# Substitutions in a minibinder designed against a Brachionus 3D domain-containing protein

The target was a 3D domain-containing protein from Brachionus, or possibly one domain of it.

Target sequence: MNKLNLVLFFIISYLTSNDGLPRRKALVPENQYIGNKYLSDTDLDSLIHKYLEKKAKTKLIPFEATFYSKEEVKGHMPSSGVRGSTLKDALVGNGLLQVAVDPKVIPMFTRFNVKLWDGGESVKAIALDVGGSVNGKIIDIFVDKNSEAILLGRKKVMVELENK

Starting binder sequence: SKDVEKAQKIINELQDTLKKIVEDGHPSSKDLDKLESVTKRFHKREEEGKATLSQQKYFHKVLRAVVKVLEIEQEFNRKNQ

Modelled complex:
Amino acid sequence: MNKLNLVLFFIISYLTSNDGLPRRKALVPENQYIGNKYLSDTDLDSLIHKYLEKKAKTKLIPFEATFYSKEEVKGHMPSSGVRGSTLKDALVGNGLLQVAVDPKVIPMFTRFNVKLWDGGESVKAIALDVGGSVNGKIIDIFVDKNSEAILLGRKKVMVELENK
Amino acid sequence: SKDVEKAQKIINELQDTLKKIVEDGHPSSKDLDKLESVTKRFHKREEEGKATLSQQKYFHKVLRAVVKVLEIEQEFNRKNQ
Repeated sequence: MNKLNLVLFFIISYLTSNDGLPRRKALVPENQYIGNKYLSDTDLDSLIHKYLEKKAKTKLIPFEATFYSKEEVKGHMPSSGVRGSTLKDALVGNGLLQVAVDPKVIPMFTRFNVKLWDGGESVKAIALDVGGSVNGKIIDIFVDKNSEAILLGRKKVMVELENK
Repeated sequence: SKDVEKAQKIINELQDTLKKIVEDGHPSSKDLDKLESVTKRFHKREEEGKATLSQQKYFHKVLRAVVKVLEIEQEFNRKNQ
């Protein structure tokens, strides 16, 4: 069971418990509230609708992935001139995964998601690099160490692209 | 009061996480951890009476919107496995 399903089930269980009423209480006065602007019902509906529209435009496309390391590049910038995150950092939500692409397939600076294994979580990525062997439905994923790149090898991955 | 401010900070975290998930077009692992964390922390404050009834009502409303977004993601994953 993946984390999305576990967290969703947990939240639904919490909400179902609280719909049972008489357990609500407050020992603090209403007029002491200070906070950010609350989202209206319309604002929340707009967010839900925006998410639905994004997912309706999104396709999962099979790609082949290889991996290249920070050690291999020896401080050189990717072809875009903008450095992205390694896979390790991107997996924990620290920045966008640096990926080398075929620009004819994924335009440079495109933000997209990569699903690295079946049933796994998607990692947010950005097209920042190119390579001589990176043509067609092939991507090269930036990692910290040569040992990681060797261990990961060559994999089939799914790329989430938004239709234009 | 400090209790109202603390409950409000949790509400702000929930709002910001929802906005980030929608802007990103998917929930990261860290986003999901945050959703679980804010829910647990806010529930504890509810049990202790340390959130106003307005804060509780609003938190639940935003969290129901989160459920709808996560259900869209769940359905997307099912259809595009």

All structures and effects on binding were computational judgments drawn from predicted interfaces, not measurements.

## 1. S29→D/V67→L

With S29→D/V67→L, the binder was predicted to form its complex as readily as the starting sequence. Binder D29 stayed against target K3 and E121 but lost the serine's hydrogen bonds to them and brought a like charge near E121. In helix 3, leucine met the same nonpolar target residues as valine: L8, I11 and I12. The starting design remained the parent sequence.

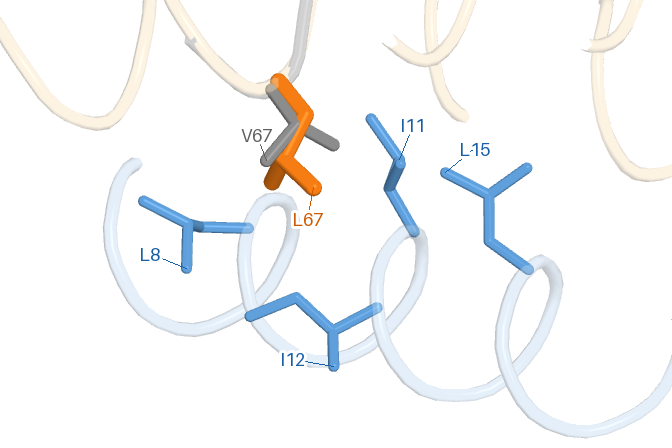
V67→L beside target L8, I11, I12 and L15, with the old side chain in gray, the new one in orange and target residues in blue. Here and below, any dashes link polar atoms that lie close in one sampled model; a bond that most other predictions lack is treated as absent in the text.

## 2. K19→L/V22→G

The K19→L/V22→G variant showed unchanged predicted binding and was not retained. Binder position 19, in helix 1, rested against target L39 with either side chain. Glycine at 22 gave up the valine's contacts with target L47, K50 and Y51, keeping only a backbone hydrogen bond to K54. The contacts did not explain why this loss was tolerated.

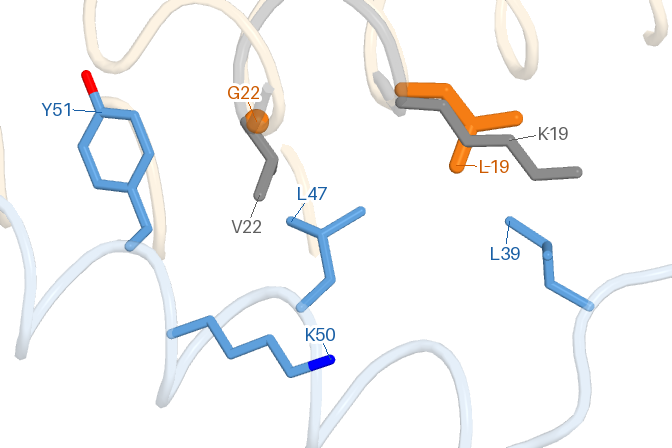
V22→G and K19→L with target L39, L47, K50 and Y51.

## 3. F59→H/Q74→M

Following F59→H/Q74→M, both in helix 3, the modelled complex was equally stable. Histidine only grazed target Y14, against which the phenylalanine had packed. Methionine exchanged a hydrogen bond to target N5 for nonpolar contact with L8. These effects may have been small or may have cancelled, and neither substitution was kept.

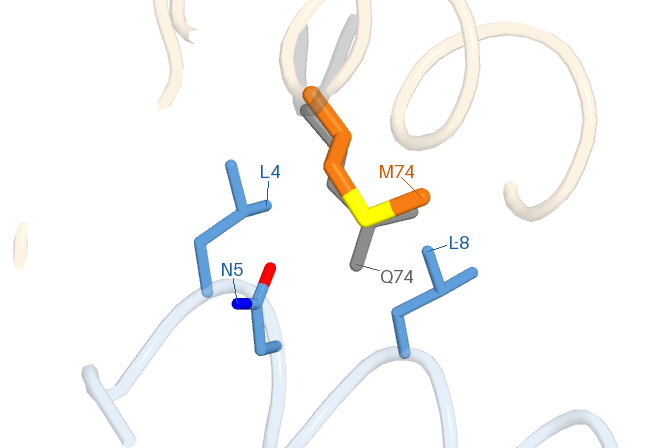
Q74→M with target L4, N5 and L8.

## 4. S29→F/E47→P

When S29→F/E47→P was introduced into helix 2, the predicted complex was about as tight as before. Binder F29 lay against target K3 and E121 in place of the serine's hydrogen bonds. Binder E47 had only brushed target K25, so there was probably little to lose when proline made no steady contact. The parent sequence was unchanged.

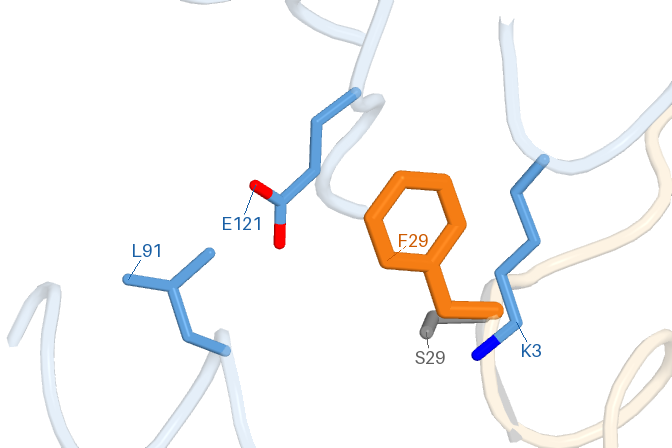
S29→F with target K3, L91 and E121.

## 5. I11→R/A51→E

The computed affinity of a binder carrying I11→R/A51→E held steady. In helix 1, arginine packed against and hydrogen-bonded to target Y38, which isoleucine had scarcely reached. Binder Q8 lost its own bond to Y38, however, suggesting an exchange of partners with little net gain. Binder loop position 51 stayed peripheral, and the variant was set aside.

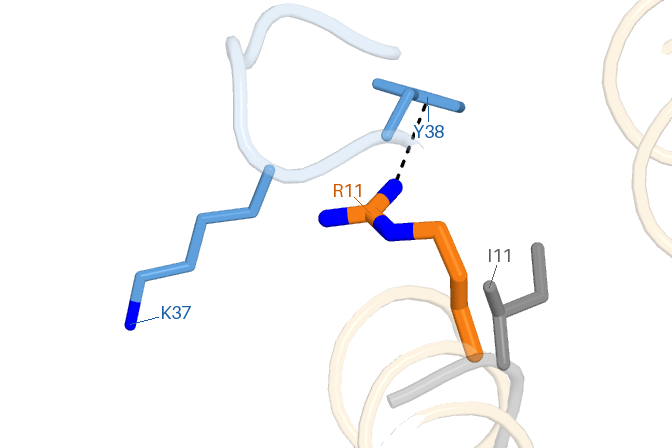
I11→R with target K37 and Y38.

## 6. S29→N/E71→Q

After S29→N/E71→Q, the complex was expected to form as readily as that of the parent sequence. Asparagine preserved the hydrogen bond to target E121 and touched K3 without bonding to it. Binder position 71 lay against target L8 whether charged or neutral, consistent with a contact that did not depend on charge. Neither substitution was carried forward.

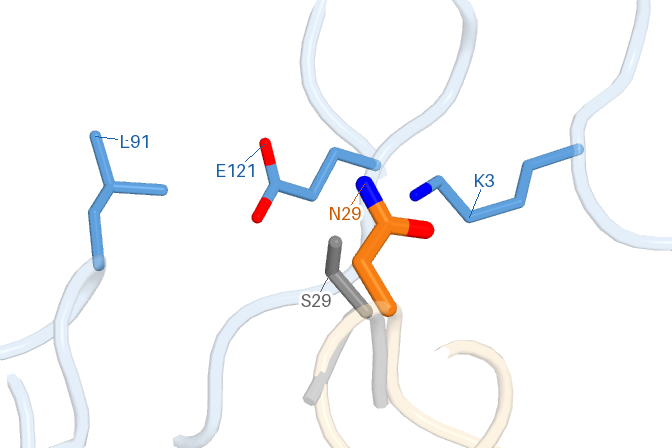
S29→N with target K3, L91 and E121.

## 7. Q55→N/Y58→E

The Q55→N/Y58→E variant showed no clear change in predicted binding. In helix 3, position 55 remained marginal, while E58 kept contact with target Y38 but lost the tyrosine's hydrogen bond to the target L39 backbone. Binder Q15 gained a bond to that backbone, which may have compensated. The parent sequence was retained.

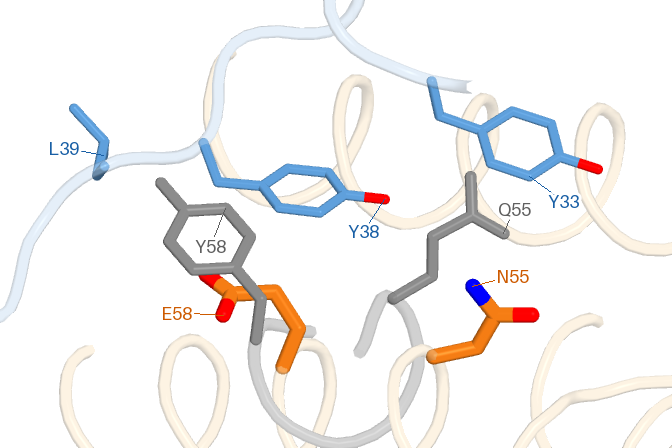
Y58→E and Q55→N with target Y33, Y38 and L39.

## 8. D33→W/T39→L

Following D33→W/T39→L in helix 2, the computed stability of the complex was about the same. Tryptophan replaced a salt bridge to target K3 with simple packing. Leucine kept the threonine's contacts with target F10 and Y14 and also reached I11. The added nonpolar contact may have balanced the lost charge pair, and the variant was not kept.

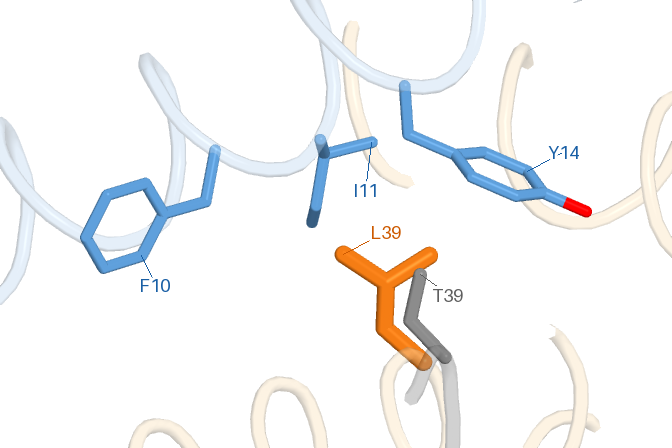
T39→L with target F10, I11 and Y14.

## 9. N12→D/H26→F

When N12→D/H26→F was introduced, the predicted complex was tighter. Binder D12 hydrogen-bonded to target N36, as asparagine had. In the loop after helix 1, H26 had touched target N113 and S122 and hydrogen-bonded to N113. Phenylalanine gave up that bond but extended its contact along the target strand to V123 and K124.

Broader packing by a nonpolar ring was a plausible source of the gain, although this variant did not separate the substitutions. Both entered the parent sequence.

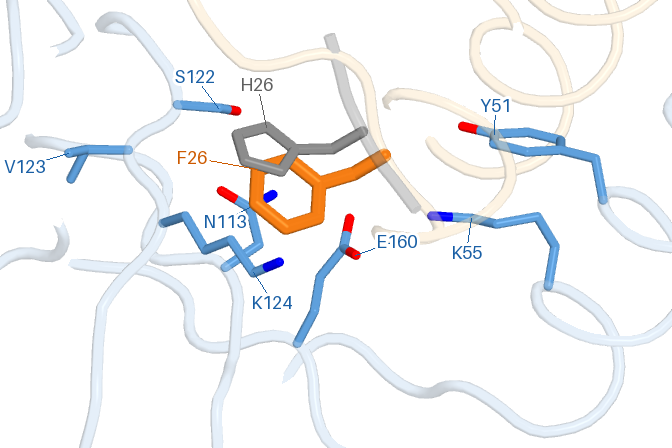
H26→F with target residues including N113, S122, V123 and K124.

## 10. Q8→M/E46→D

With Q8→M/E46→D in the binder, predicted affinity stayed level. Methionine remained against target Y38 without the glutamine's hydrogen bond. In helix 2, the shorter aspartate lost the glutamate's bond to target Y14 and touched R23 instead. Neither hydrogen bond appeared essential in this setting, and the parent sequence stood.

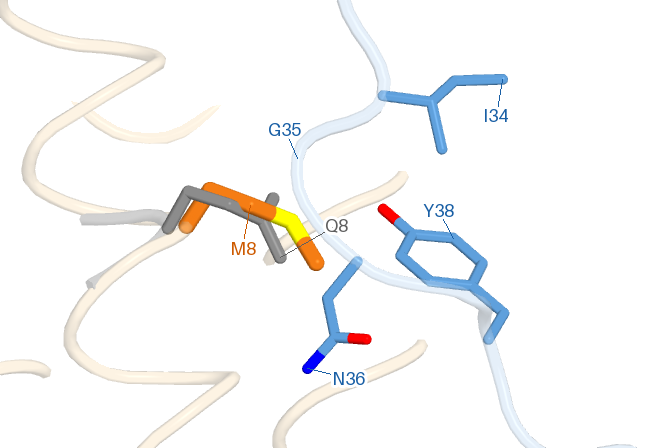
Q8→M with target I34, G35, N36 and Y38.

## 11. I11→L/I72→V

A binder bearing I11→L/I72→V was predicted to associate with the target as readily as before. Leucine made fuller contact with target Y38, while binder Q8 ceased to pack against that ring. In helix 3, valine still reached target Y51, L52 and K55, suggesting that a smaller branched side chain sufficed. Neither substitution was retained.

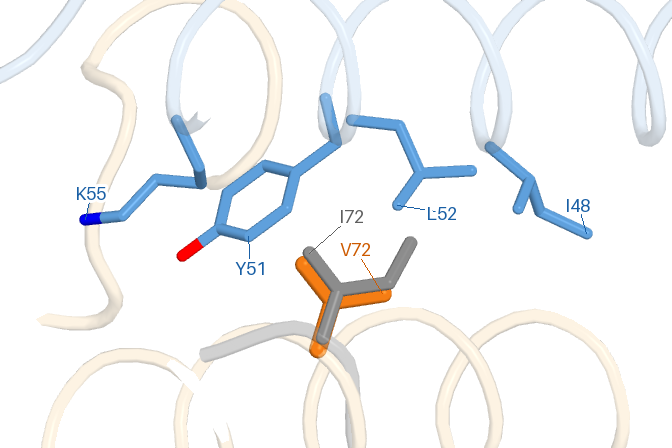
I72→V with target I48, Y51, L52 and K55.

## 12. D12→N/E73→Q

The D12→N/E73→Q variant showed essentially unchanged computed binding and was not kept. The restored N12 made no steady target contact. In helix 3, binder E73 had formed salt bridges with target K55 and K115 while lying near the like-charged E160. Glutamine removed attraction and repulsion together, and hydrogen-bonded to target Y51 and K55. The charge at 73 therefore seemed to offer little net benefit, and the tolerated reversal at 12 pointed toward F26 as the source of the earlier gain.

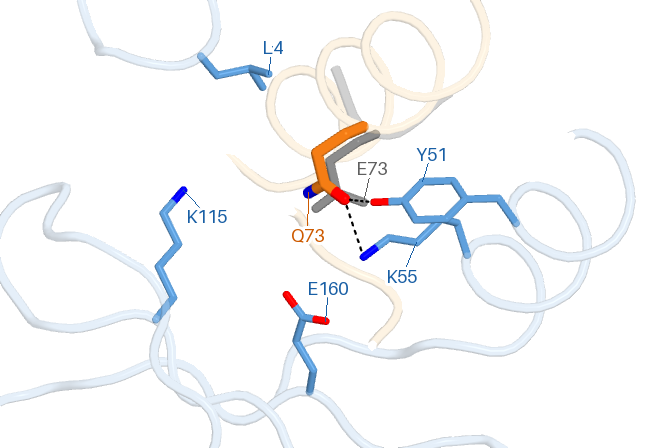
E73→Q with target L4, Y51, K55, K115 and E160.

## 13. E47→L/N77→D

Following E47→L/N77→D, the modelled complex was more stable. Near the end of helix 3, aspartate converted the asparagine's hydrogen bond with target K115 into a salt bridge. Binder position 47 lost a backbone hydrogen bond to target K25, and its leucine only skimmed R23 and R24. The new charge pair was the likelier explanation, though leucine might also have favored the helix. Both substitutions were carried forward.

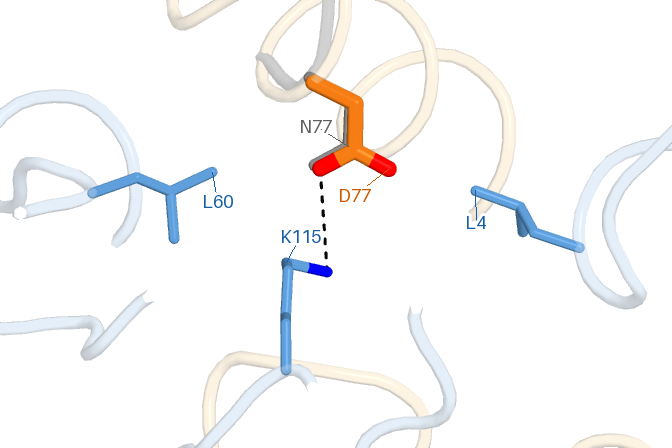
N77→D with target L4, L60 and K115.

## 14. S29→F/L47→M

When S29→F/L47→M was introduced, the predicted complex was weaker, and the parent sequence was kept. Binder S29 had hydrogen-bonded to target K3 and E121 and, backbone to backbone, to S122. Phenylalanine lay against K3 and E121 with only a backbone bond to E121, while binder M47 remained peripheral. Elsewhere, binder E73 lost its salt bridge to target K115, and binder F76 lost contact with target K59 and E160.

Because S29→F had been tolerated in variant 4, the decline may have reflected the changed parent sequence or the accompanying methionine.

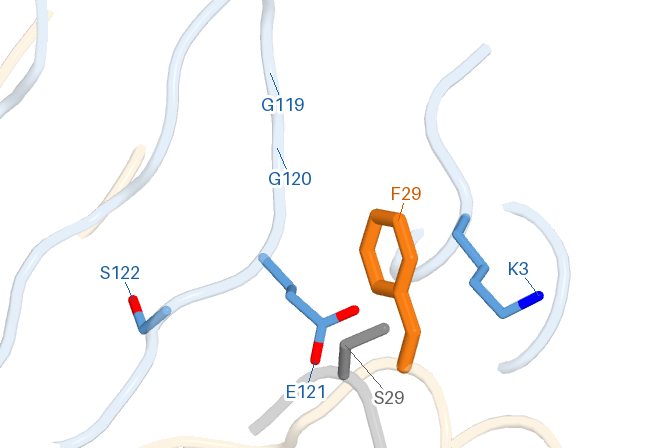
S29→F with target K3, G119, G120, E121 and S122.

## 15. E46→Q/E73→Y

Predicted affinity rose when the binder carried E46→Q/E73→Y. Binder Q46 kept the hydrogen bond to target Y14. Tyrosine at 73 packed against target L4 and Y51, giving up the glutamate's hydrogen bond to Y51 and salt bridges to K55 and K115, but also ending the repulsion from E160.

Glutamine had removed the same charge and touched the same residues without benefit in variant 12, so the larger aromatic surface may have mattered. A contribution from Q46 could not be excluded, and both substitutions joined the parent sequence.

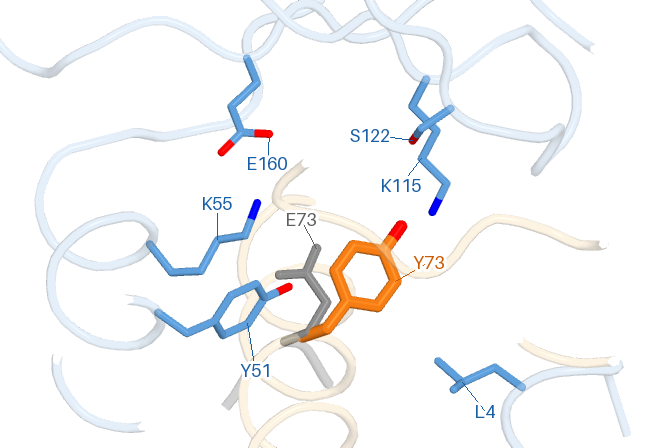
E73→Y with target residues including L4, Y51, K55, K115 and E160.

## 16. D3→Q/F26→H

After D3→Q/F26→H, the complex was predicted to form far less readily. Histidine recovered the hydrogen bond to target N113 but lost contact with V123 and K124. Binder Q3 settled against target V28, while neighboring binder residues lost contacts with target Q32 and I34. Together with variant 9, this suggested that broad packing at 26 was worth more than the hydrogen bond, although the N-terminal changes may have contributed. The variant was discarded.

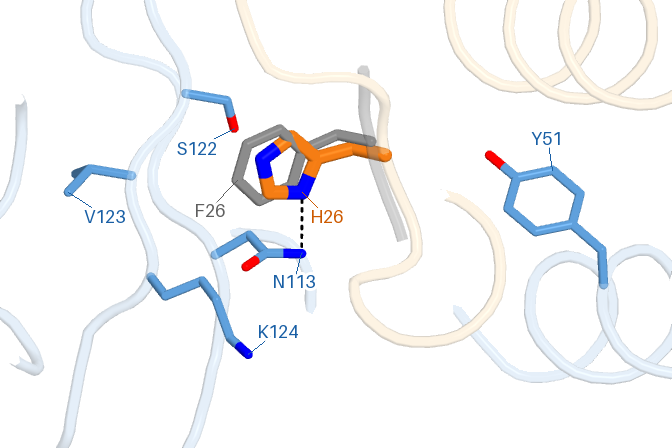
F26→H with target Y51, N113, S122, V123 and K124.

## 17. D3→N/L70→M

The D3→N/L70→M variant showed unchanged predicted binding and was not retained. In helix 3, methionine met target L4 and L8, as leucine had. Binder N3 rested against target V28, much as Q3 had. Tolerance of a similar amide here strengthened the inference that F26→H drove the large decline in variant 16.

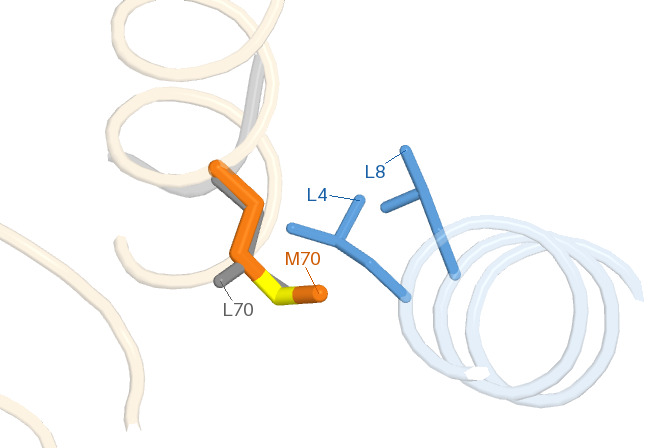
L70→M with target L4 and L8.

## Final design and interface preferences

The best design was variant 15, which carried N12→D/H26→F/E46→Q/E47→L/E73→Y/N77→D relative to the start. Its predicted binding was far better than that of the starting sequence, and its interface was modelled with confidence.

Final binder sequence: SKDVEKAQKIIDELQDTLKKIVEDGFPSSKDLDKLESVTKRFHKRQLEGKATLSQQKYFHKVLRAVVKVLEIYQEFDRKNQ

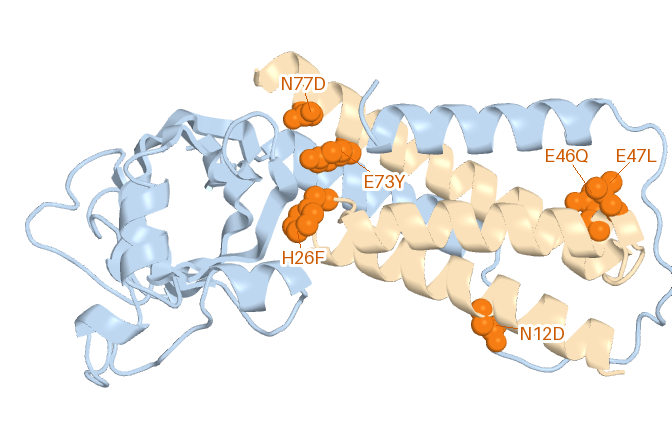
The final complex, with the target in pale blue, the binder in pale orange and side chains that differ from the start as orange spheres.

The predictions favored a binder built around a nonpolar face on helix 3. Binder L63, V67 and L70 covered the target helix bearing L4, L8, I11, I12, Y14 and L15, while binder A65, V69 and I72 met target L44, I48, Y51 and L52. Variants with conservative nonpolar replacements at 67, 70 and 72 brought no gain. Around this core, binder E23, D33 and K61 paired with target K50, K3 and D41, respectively, and binder residues 49 to 54 formed hydrogen bonds with target L27 and E30.

The favored refinements, each inferred from paired substitutions, lay near the target's strands. They were phenylalanine at binder position 26 across target N113 and S122 to K124, an uncharged aromatic side chain at 73 against target L4 and Y51, and an acidic side chain at 77 opposite target K115. Negative charge appeared more useful there than at 73, where target E160 lay close.

The predictions argued most strongly against returning position 26 to histidine. They also supported keeping a small polar residue at 29, where phenylalanine appeared in a neutral variant and a weaker one. Trading polar bonds for nonpolar contact at binder positions 8, 33 and 74 gave no predicted advantage, so added hydrophobic bulk was favored only at particular sites.